# A minibinder on the helix and strand surface of peptidoglycan-associated lipoprotein

A leucine set among charged and polar neighbours marks this site on peptidoglycan-associated lipoprotein, a cell envelope protein of Pseudomonadota. It projects from a helix beside a strand, and a 76-residue minibinder reaches across both elements. Every structure and outcome described here comes from prediction, with no measurement of binding.

Target sequence: MRNALVLAALAASLLAACSSQPPAPEQKPAPVAAPQPAAQPMPVTQDDPNALTIANLKNPKSILSKREVFFDYDQYVVKPEFKALIEAHARFLAANPTMKMLIQGNADERGSREYNLALGQKRAEAVKKALLLLGGREDQVEAVSLGEEKPRCTSHDEDCWYQNRRDDILYSGEY

Starting binder: GLFDELLAAVRSEAAREFVRQAREDLEGNPNFSPIAREILVRQVKRMLRDAVEEAGDEEVLEERYEELMAALDELA

Here is the predicted structure of the unmutated complex.
């Protein structure tokens, strides 16, 4: 008794026909704002993006909204292109003595976790040292390492590894 | 003390440099914030865990491991 039911599975190579129907053009409803009163005079003065204010930490026109320092592979040397950024944050700290900054050092996945914790710490300390030389106070700045533990991305390519070779600058209330 | 034992437990110079800096921050900086302290303690605990995993039975840290972890938690 051998039931030889070889159902030859029809190799139906049904390539699922990719129906290339463009979606109907559906524009999201524009946000229907209530009609704004016309022509209210706006204040002519706006915050100066060069001002050393807490508001400018989130102002995209201000250098203070830039919070990242990137590094070359296996390096913890602060590159000259970040000097202006670091100087702006040092001046901000000097002008705002109650503000505290946390620098989080990161590394890409290459190497051991132990090595990358140490590398991240060296990266964070390098930026802290630069801030102090440029006028920041030591009691305002803390440097810690995340190593490779909190990657921004996980693909195995230079675009991603570059994103992970960085220090992040965080201020009180953001962490 | 705790950090002397941590320095004995970690095996690479990179790990020892990290532990020395962590000691300076946790013991030598009275203004080290609670959030930064928590992050640093977590990373030291991770480094100790990795060192114990790599050592296996060669490093006799397993019973002492839980005591070191508890001591690190007290620093957070």
């Amino acid at each position: 008794m051998r039931n030889a039911l070889v159902l030859a599975a029809l190799a139906a190579s049904l390539l699922a026909a990719c129906s290339s129907q463009p979606p109907a053009p559906e524009q999201k409803p524009a946000p229907v704002a209530a009609p704004q009163p016309a022509a209210q005079p706006m204040p002519v003065t706006q915050d100066d993006p060069n001002a050393l204010t807490i508001a400018n930490l989130k102002n995209p026109k201000s250098i203070l909204s830039k919070r990242e320092v990137f590094f070359d592979y296996d390096q913890y040397v602060v590159k000259p292109e970040f000097k202006a950024l670091i100087e702006a944050h040092a001046r901000f700290l000097a002008a705002n003595p109650t503000m505290k900054m946390l620098i989080q050092g990161n590394a890409d996945e290459r190497g051991s976790r132990e090595y990358n914790l140490a590398l991240g710490q060296k990266r964070a300390e390098a930026v802290k040292k630069a801030l102090l030389l440029l006028g920041g106070r030591e009691d305002q700045v803390e440097a810690v390492s995340l190593g490779e533990e909190k990657p921004r991305c996980t693909s195995h390519d230079e675009d991603c590894w570059y994103q992970n070779r960085r220090d992040d600058i965080l201020y009180s209330g953001e962490y | 003390g705790l950090f002397d034992e941590l320095l004995a437990a970690v095996r690479s110079e990179a790990a020892r440099e990290f532990v020395r800096q962590a000691r300076e921050d946790l013991e030598g900086n009275p203004n080290f914030s609670p959030i930064a302290r928590e992050i640093l303690v977590r990373q030291v605990k991770r480094m100790l865990r990795d060192a114990v995993e790599e050592a296996g039975d060669e490093e006799v840290l397993e019973e002492r491991y839980e005591e070191l972890m508890a001591a690190l938690d007290e620093l957070a």

The binder's second helix lies along the target helix carrying that leucine, Leu117. Its third helix also touches Leu117 and extends to the target's Glu142 and Val144 on the strand and Glu149 in the following loop. Each round compares one replacement with the baseline, the best design so far.

## The rim near target Glu114

V10N renders the binder neither more nor less potent in predicted binding. The binder's Val10 sits in a loop and only grazes the target's Glu114, while asparagine finds no lasting partner. Elsewhere, binder Asp50 gains a salt bridge to target Arg113, binder Gln21 stops resting against target Glu125, and binder Gln43 loses its hydrogen bond to target Glu149. Position 10 appears peripheral, and the starting design remains the baseline.

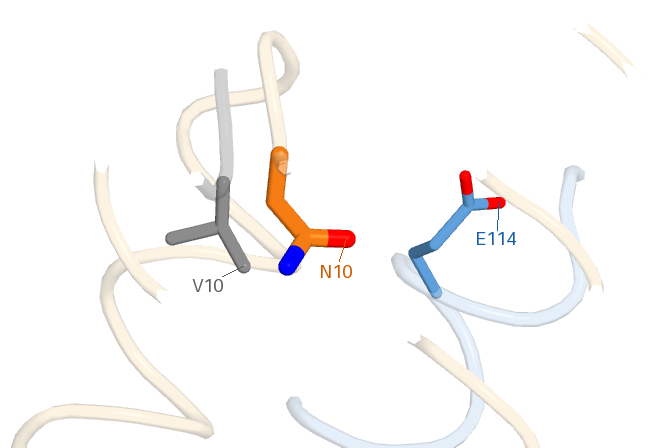
V10N beside target Glu114, with the old side chain in gray, the new one in orange and the target in blue. Here and below, any dashes link polar atoms that lie close in one sampled model; the text follows the consensus of the predictions, so the two can differ.

## The centre around target Leu117

When Q43H is introduced into the baseline, predicted binding is weakened. Gln43, on the binder's third helix, lies against the target's Leu117 and hydrogen-bonds to its Glu149. With histidine, the binder cannot be placed reliably. Histidine can form hydrogen bonds too, but its ring probably cannot match the reach and geometry of glutamine's amide.

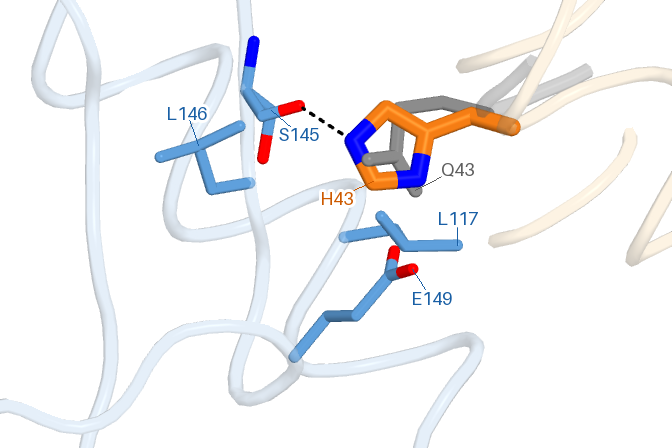
Q43H among target Leu117, Ser145, Leu146 and Glu149.

Bearing the Q43Y replacement, the binder is expected to bind less strongly. Its position on the target becomes uncertain, so no contacts can be assigned to tyrosine. The hydroxyl could in principle bond to target Glu149, but it sits beyond a large, rigid ring that may not fit where glutamine does.

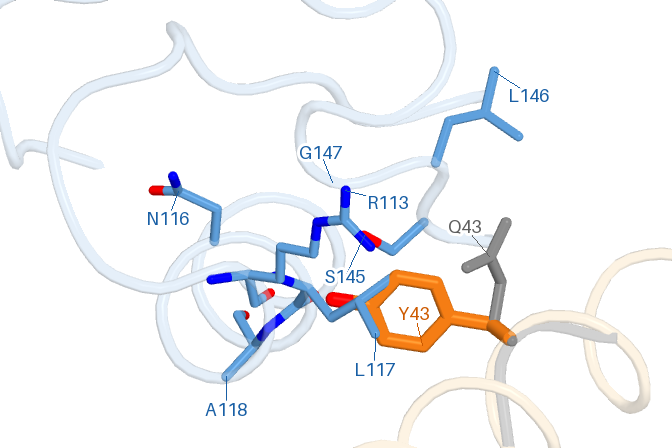
Q43Y laid onto the baseline pose, near target Arg113, Leu117, Ser145 and Leu146.

For F18S, the computed call is worse. Phe18, on the binder's second helix, covers Leu117, Ala118 and Gln121 of the target helix, whereas the serine variant settles into no dependable arrangement. A phenyl ring can shield a broad patch from water, and a small polar side chain presumably leaves much of that patch exposed.

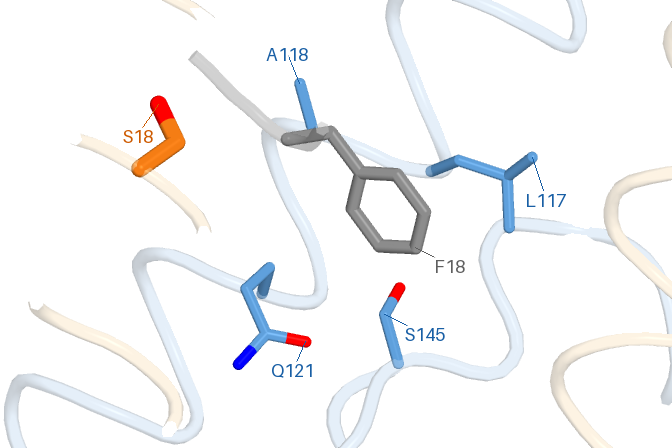
F18S laid onto the baseline pose, with target Leu117, Ala118, Gln121 and Ser145.

The model suggests that Q43M leaves affinity lower than before. Methionine resembles glutamine in size and flexibility, yet this variant yields no trustworthy complex. It cannot donate a hydrogen bond to target Glu149, which suggests that filling the space beside target Leu117 is not enough.

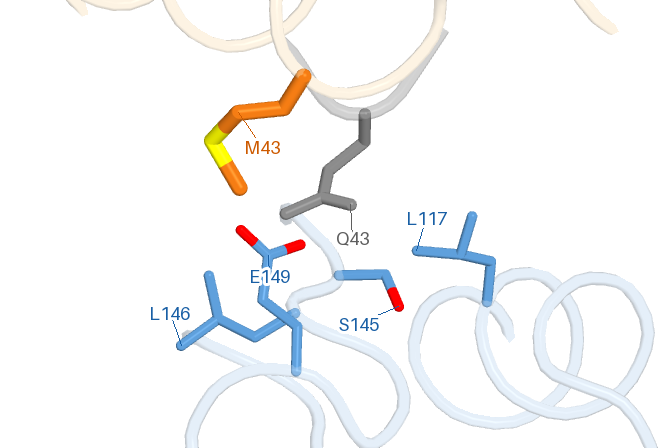
Q43M laid onto the baseline pose, with target Leu117, Ser145, Leu146 and Glu149.

The Q43F change hurts predicted binding. Once more the binder's placement is unresolved. Phenylalanine offers nonpolar surface to target Leu117, but brings the bulk of a ring and no donor for target Glu149, and either could account for the loss. Gln43 stays.

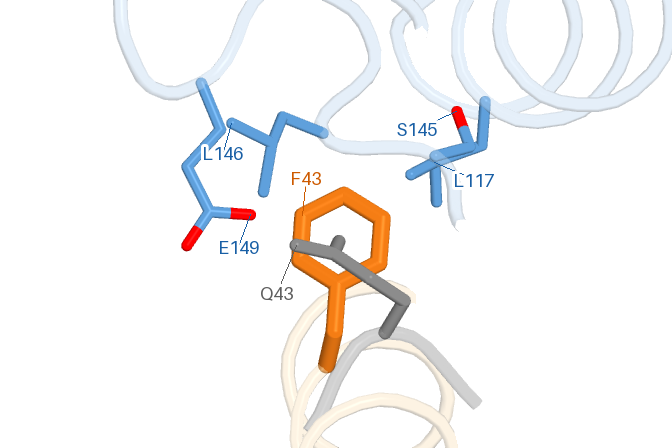
Q43F laid onto the baseline pose, with target Leu117, Ser145, Leu146 and Glu149.

M47L renders the binder far more potent in predicted binding. Met47, one turn beyond Gln43 on the binder's third helix, rests against the target's Glu114 and Leu117, and leucine keeps the same partners. Being branched and less flexible, it may fit this surface more snugly and give up less freedom on binding.

The other shifts do not explain the gain: binder Asp50 approaches the like charge of target Glu114, binder Phe18 loses touch with target Ala118, and binder Gln21 no longer leans on target Glu125. M47L is carried forward in the new baseline.

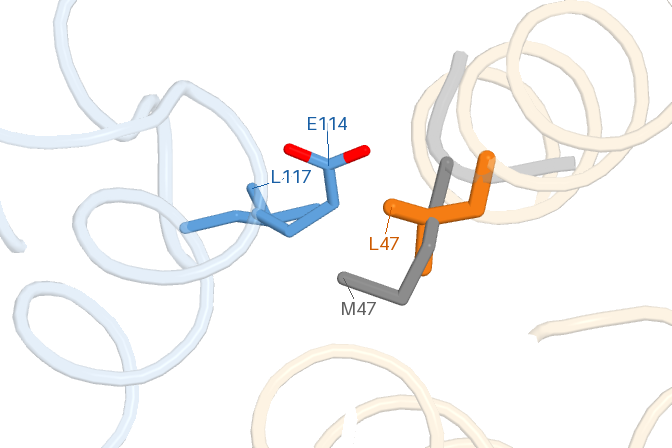
M47L against target Glu114 and Leu117.

## A binder loop outside the contact surface

With L61S introduced into the baseline, modelled binding improves. Neither leucine nor serine at this binder loop position keeps any contact with the target, although binder Leu40 now settles against target Val144. Serine may suit a loop that meets water, or subtly alter how the helices sit, but any such effect is indirect and uncertain. The baseline now carries M47L and L61S.

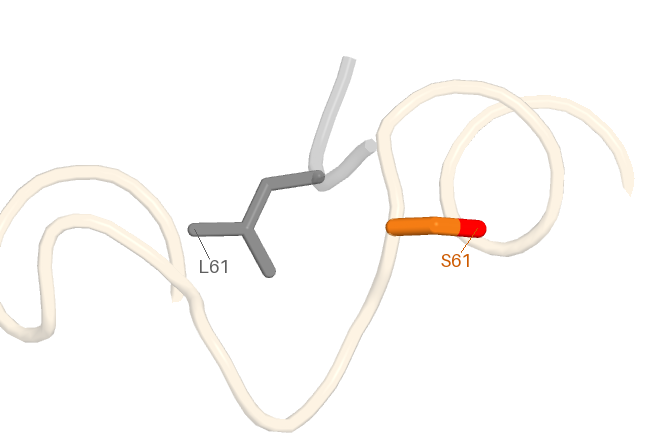
L61S in the binder, with no target residue close enough to be drawn.

## The target loop bearing Glu149

Bearing Q43L, the binder is predicted to bind far less strongly. In this baseline, its Gln43 touches target Leu117 and hydrogen-bonds to target Glu149 and the backbone of target Ser145. Leucine's side chain can make neither bond, and the variant has no well-defined binding mode. Together with the earlier rounds, this points to a need for a slender, flexible side chain ending in an amide.

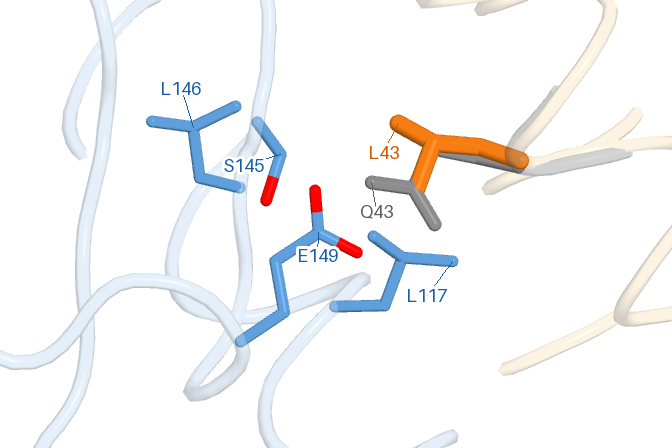
Q43L laid onto the baseline pose, with target Leu117, Ser145, Leu146 and Glu149.

For R46F, the computed call is far worse. Arg46, on the binder's third helix, forms a salt bridge with target Glu149. Phenylalanine merely brushes that glutamate and target Arg113, and binder Ala36 also loses contact with target Glu142. The likely cost is the missing charge pair, with little buried surface to compensate.

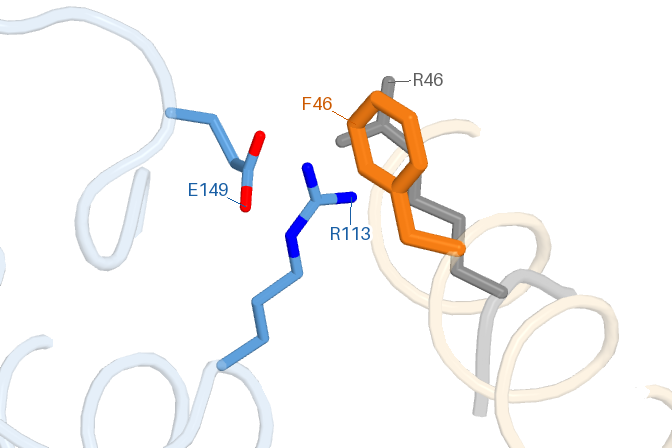
R46F near target Arg113 and Glu149.

The model suggests that R46K leaves affinity about where it was. Lysine preserves the salt bridge to target Glu149, although binder Leu40 slips away from target Val144. Set beside the phenylalanine result, this implies that positive charge matters more here than arginine's particular shape. The baseline keeps Arg46.

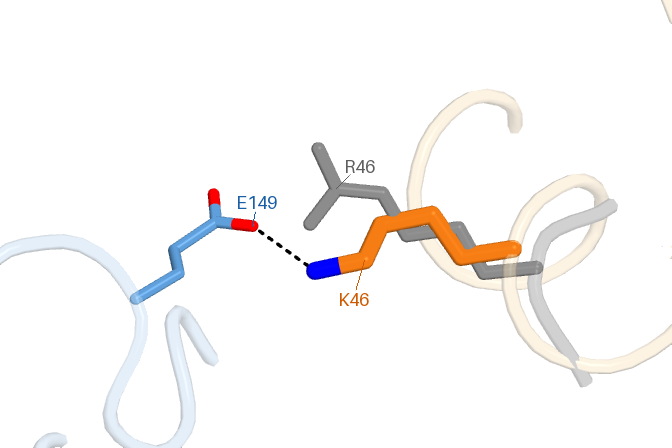
R46K beside target Glu149.

## The target strand and its neighbouring helix

The S33H change greatly hurts predicted binding. Ser33, in the loop leading into the binder's third helix, hydrogen-bonds to target Glu142 through both backbone and side chain. The histidine variant cannot be positioned with any certainty. Serine's small size probably lets its hydroxyl and backbone approach the glutamate together, an arrangement that a ring would disturb.

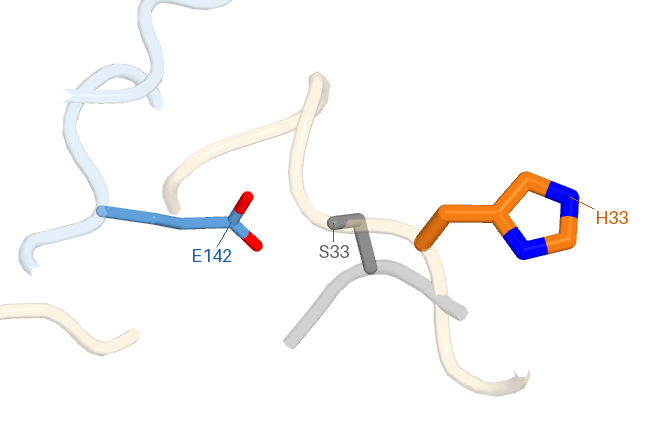
S33H laid onto the baseline pose, beside target Glu142.

L40K renders the binder more potent in predicted binding. Leu40, on the binder's third helix, makes a nonpolar contact with target Val144. Lysine instead hydrogen-bonds to the target's Gln121 and the backbone of its Ala143, and binder Gln21 gains a hydrogen bond to the same Gln121. The long side chain thus links the target's helix and strand, apparently satisfying polar groups that leucine cannot. L40K joins the baseline.

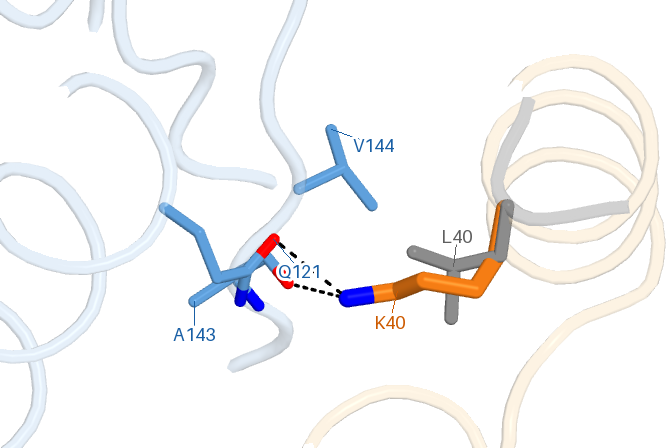
L40K among target Gln121, Ala143 and Val144.

When K40R is introduced into the baseline, predicted binding is sharply weakened. Arginine keeps the bond to the backbone of target Ala143, but neither it nor binder Gln21 now bonds to target Gln121. A new contact between binder Asn31 and target Asp139 does not make up the difference. Since the charge is unchanged, lysine's compact tip seems to fit this junction better than arginine's broad, flat group.

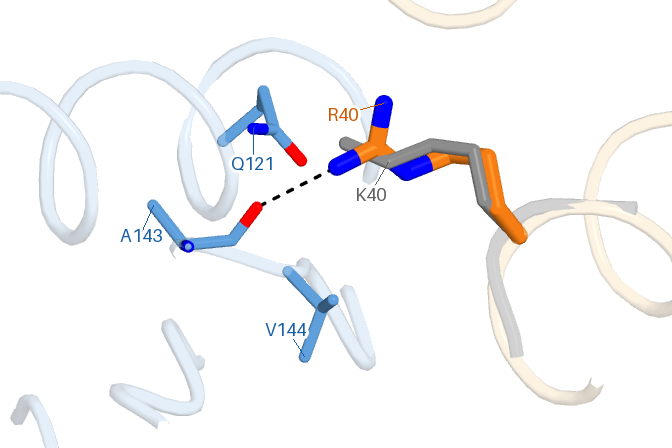
K40R among target Gln121, Ala143 and Val144.

Bearing F18N, the binder is expected to bind far less strongly. Its Phe18 lies over target Leu117 and Gln121 in the baseline, and with asparagine no reliable complex emerges. Asparagine is larger than the serine tried earlier but also polar, so both results suggest a need for broad nonpolar cover on the target helix. Phe18 stays.

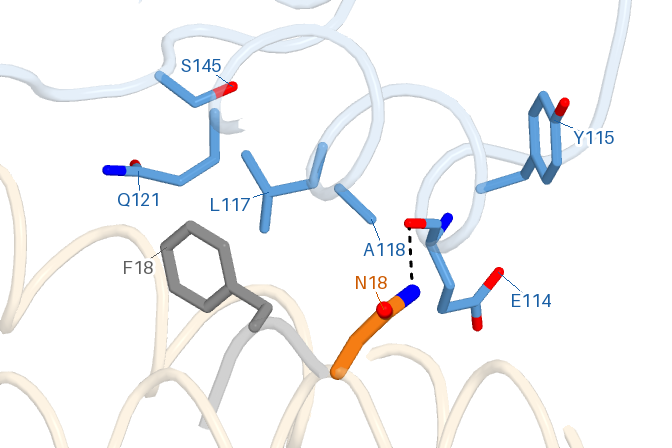
F18N near target Glu114, Tyr115, Leu117, Ala118 and Gln121.

## The interface as a whole

The best design of the series carries L40K, M47L and L61S. It is predicted to bind far better than the starting design, and its interface is modelled with confidence.

Final binder: GLFDELLAAVRSEAAREFVRQAREDLEGNPNFSPIAREIKVRQVKRLLRDAVEEAGDEEVSEERYEELMAALDELA

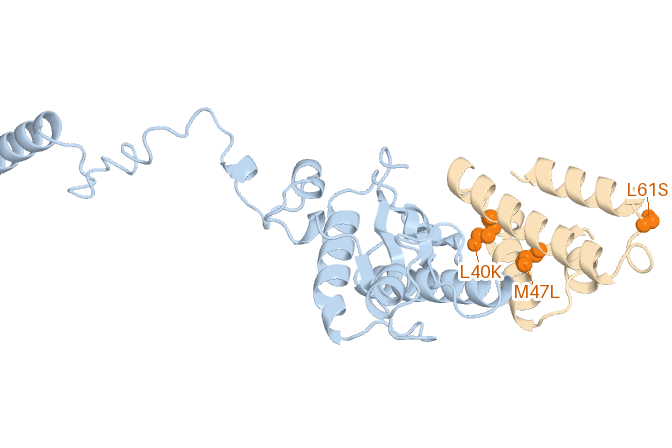
The final complex, with the target in pale blue, the binder in pale orange and the side chains changed by L40K, M47L and L61S as orange spheres.

The predictions favor a binder that covers the target's Leu117 with nonpolar side chains, phenylalanine at binder position 18 and leucine at 47, and places well-fitted polar groups nearby. These are glutamine at 43 for target Glu149 and the Ser145 backbone, lysine at 40 for target Gln121 and the Ala143 backbone, and serine at 33 for target Glu142. Binder position 46 takes either arginine or lysine opposite target Glu149. Away from the interface, serine is preferred to leucine at 61, for reasons the contacts leave open.

The predictions disfavor small polar residues at binder position 18, rings or nonpolar side chains at 43, histidine at 33 and phenylalanine at 46. They also caution against treating like charges as interchangeable: lysine and arginine serve about equally in the salt bridge at 46, but at 40, between the target's helix and strand, lysine is strongly preferred.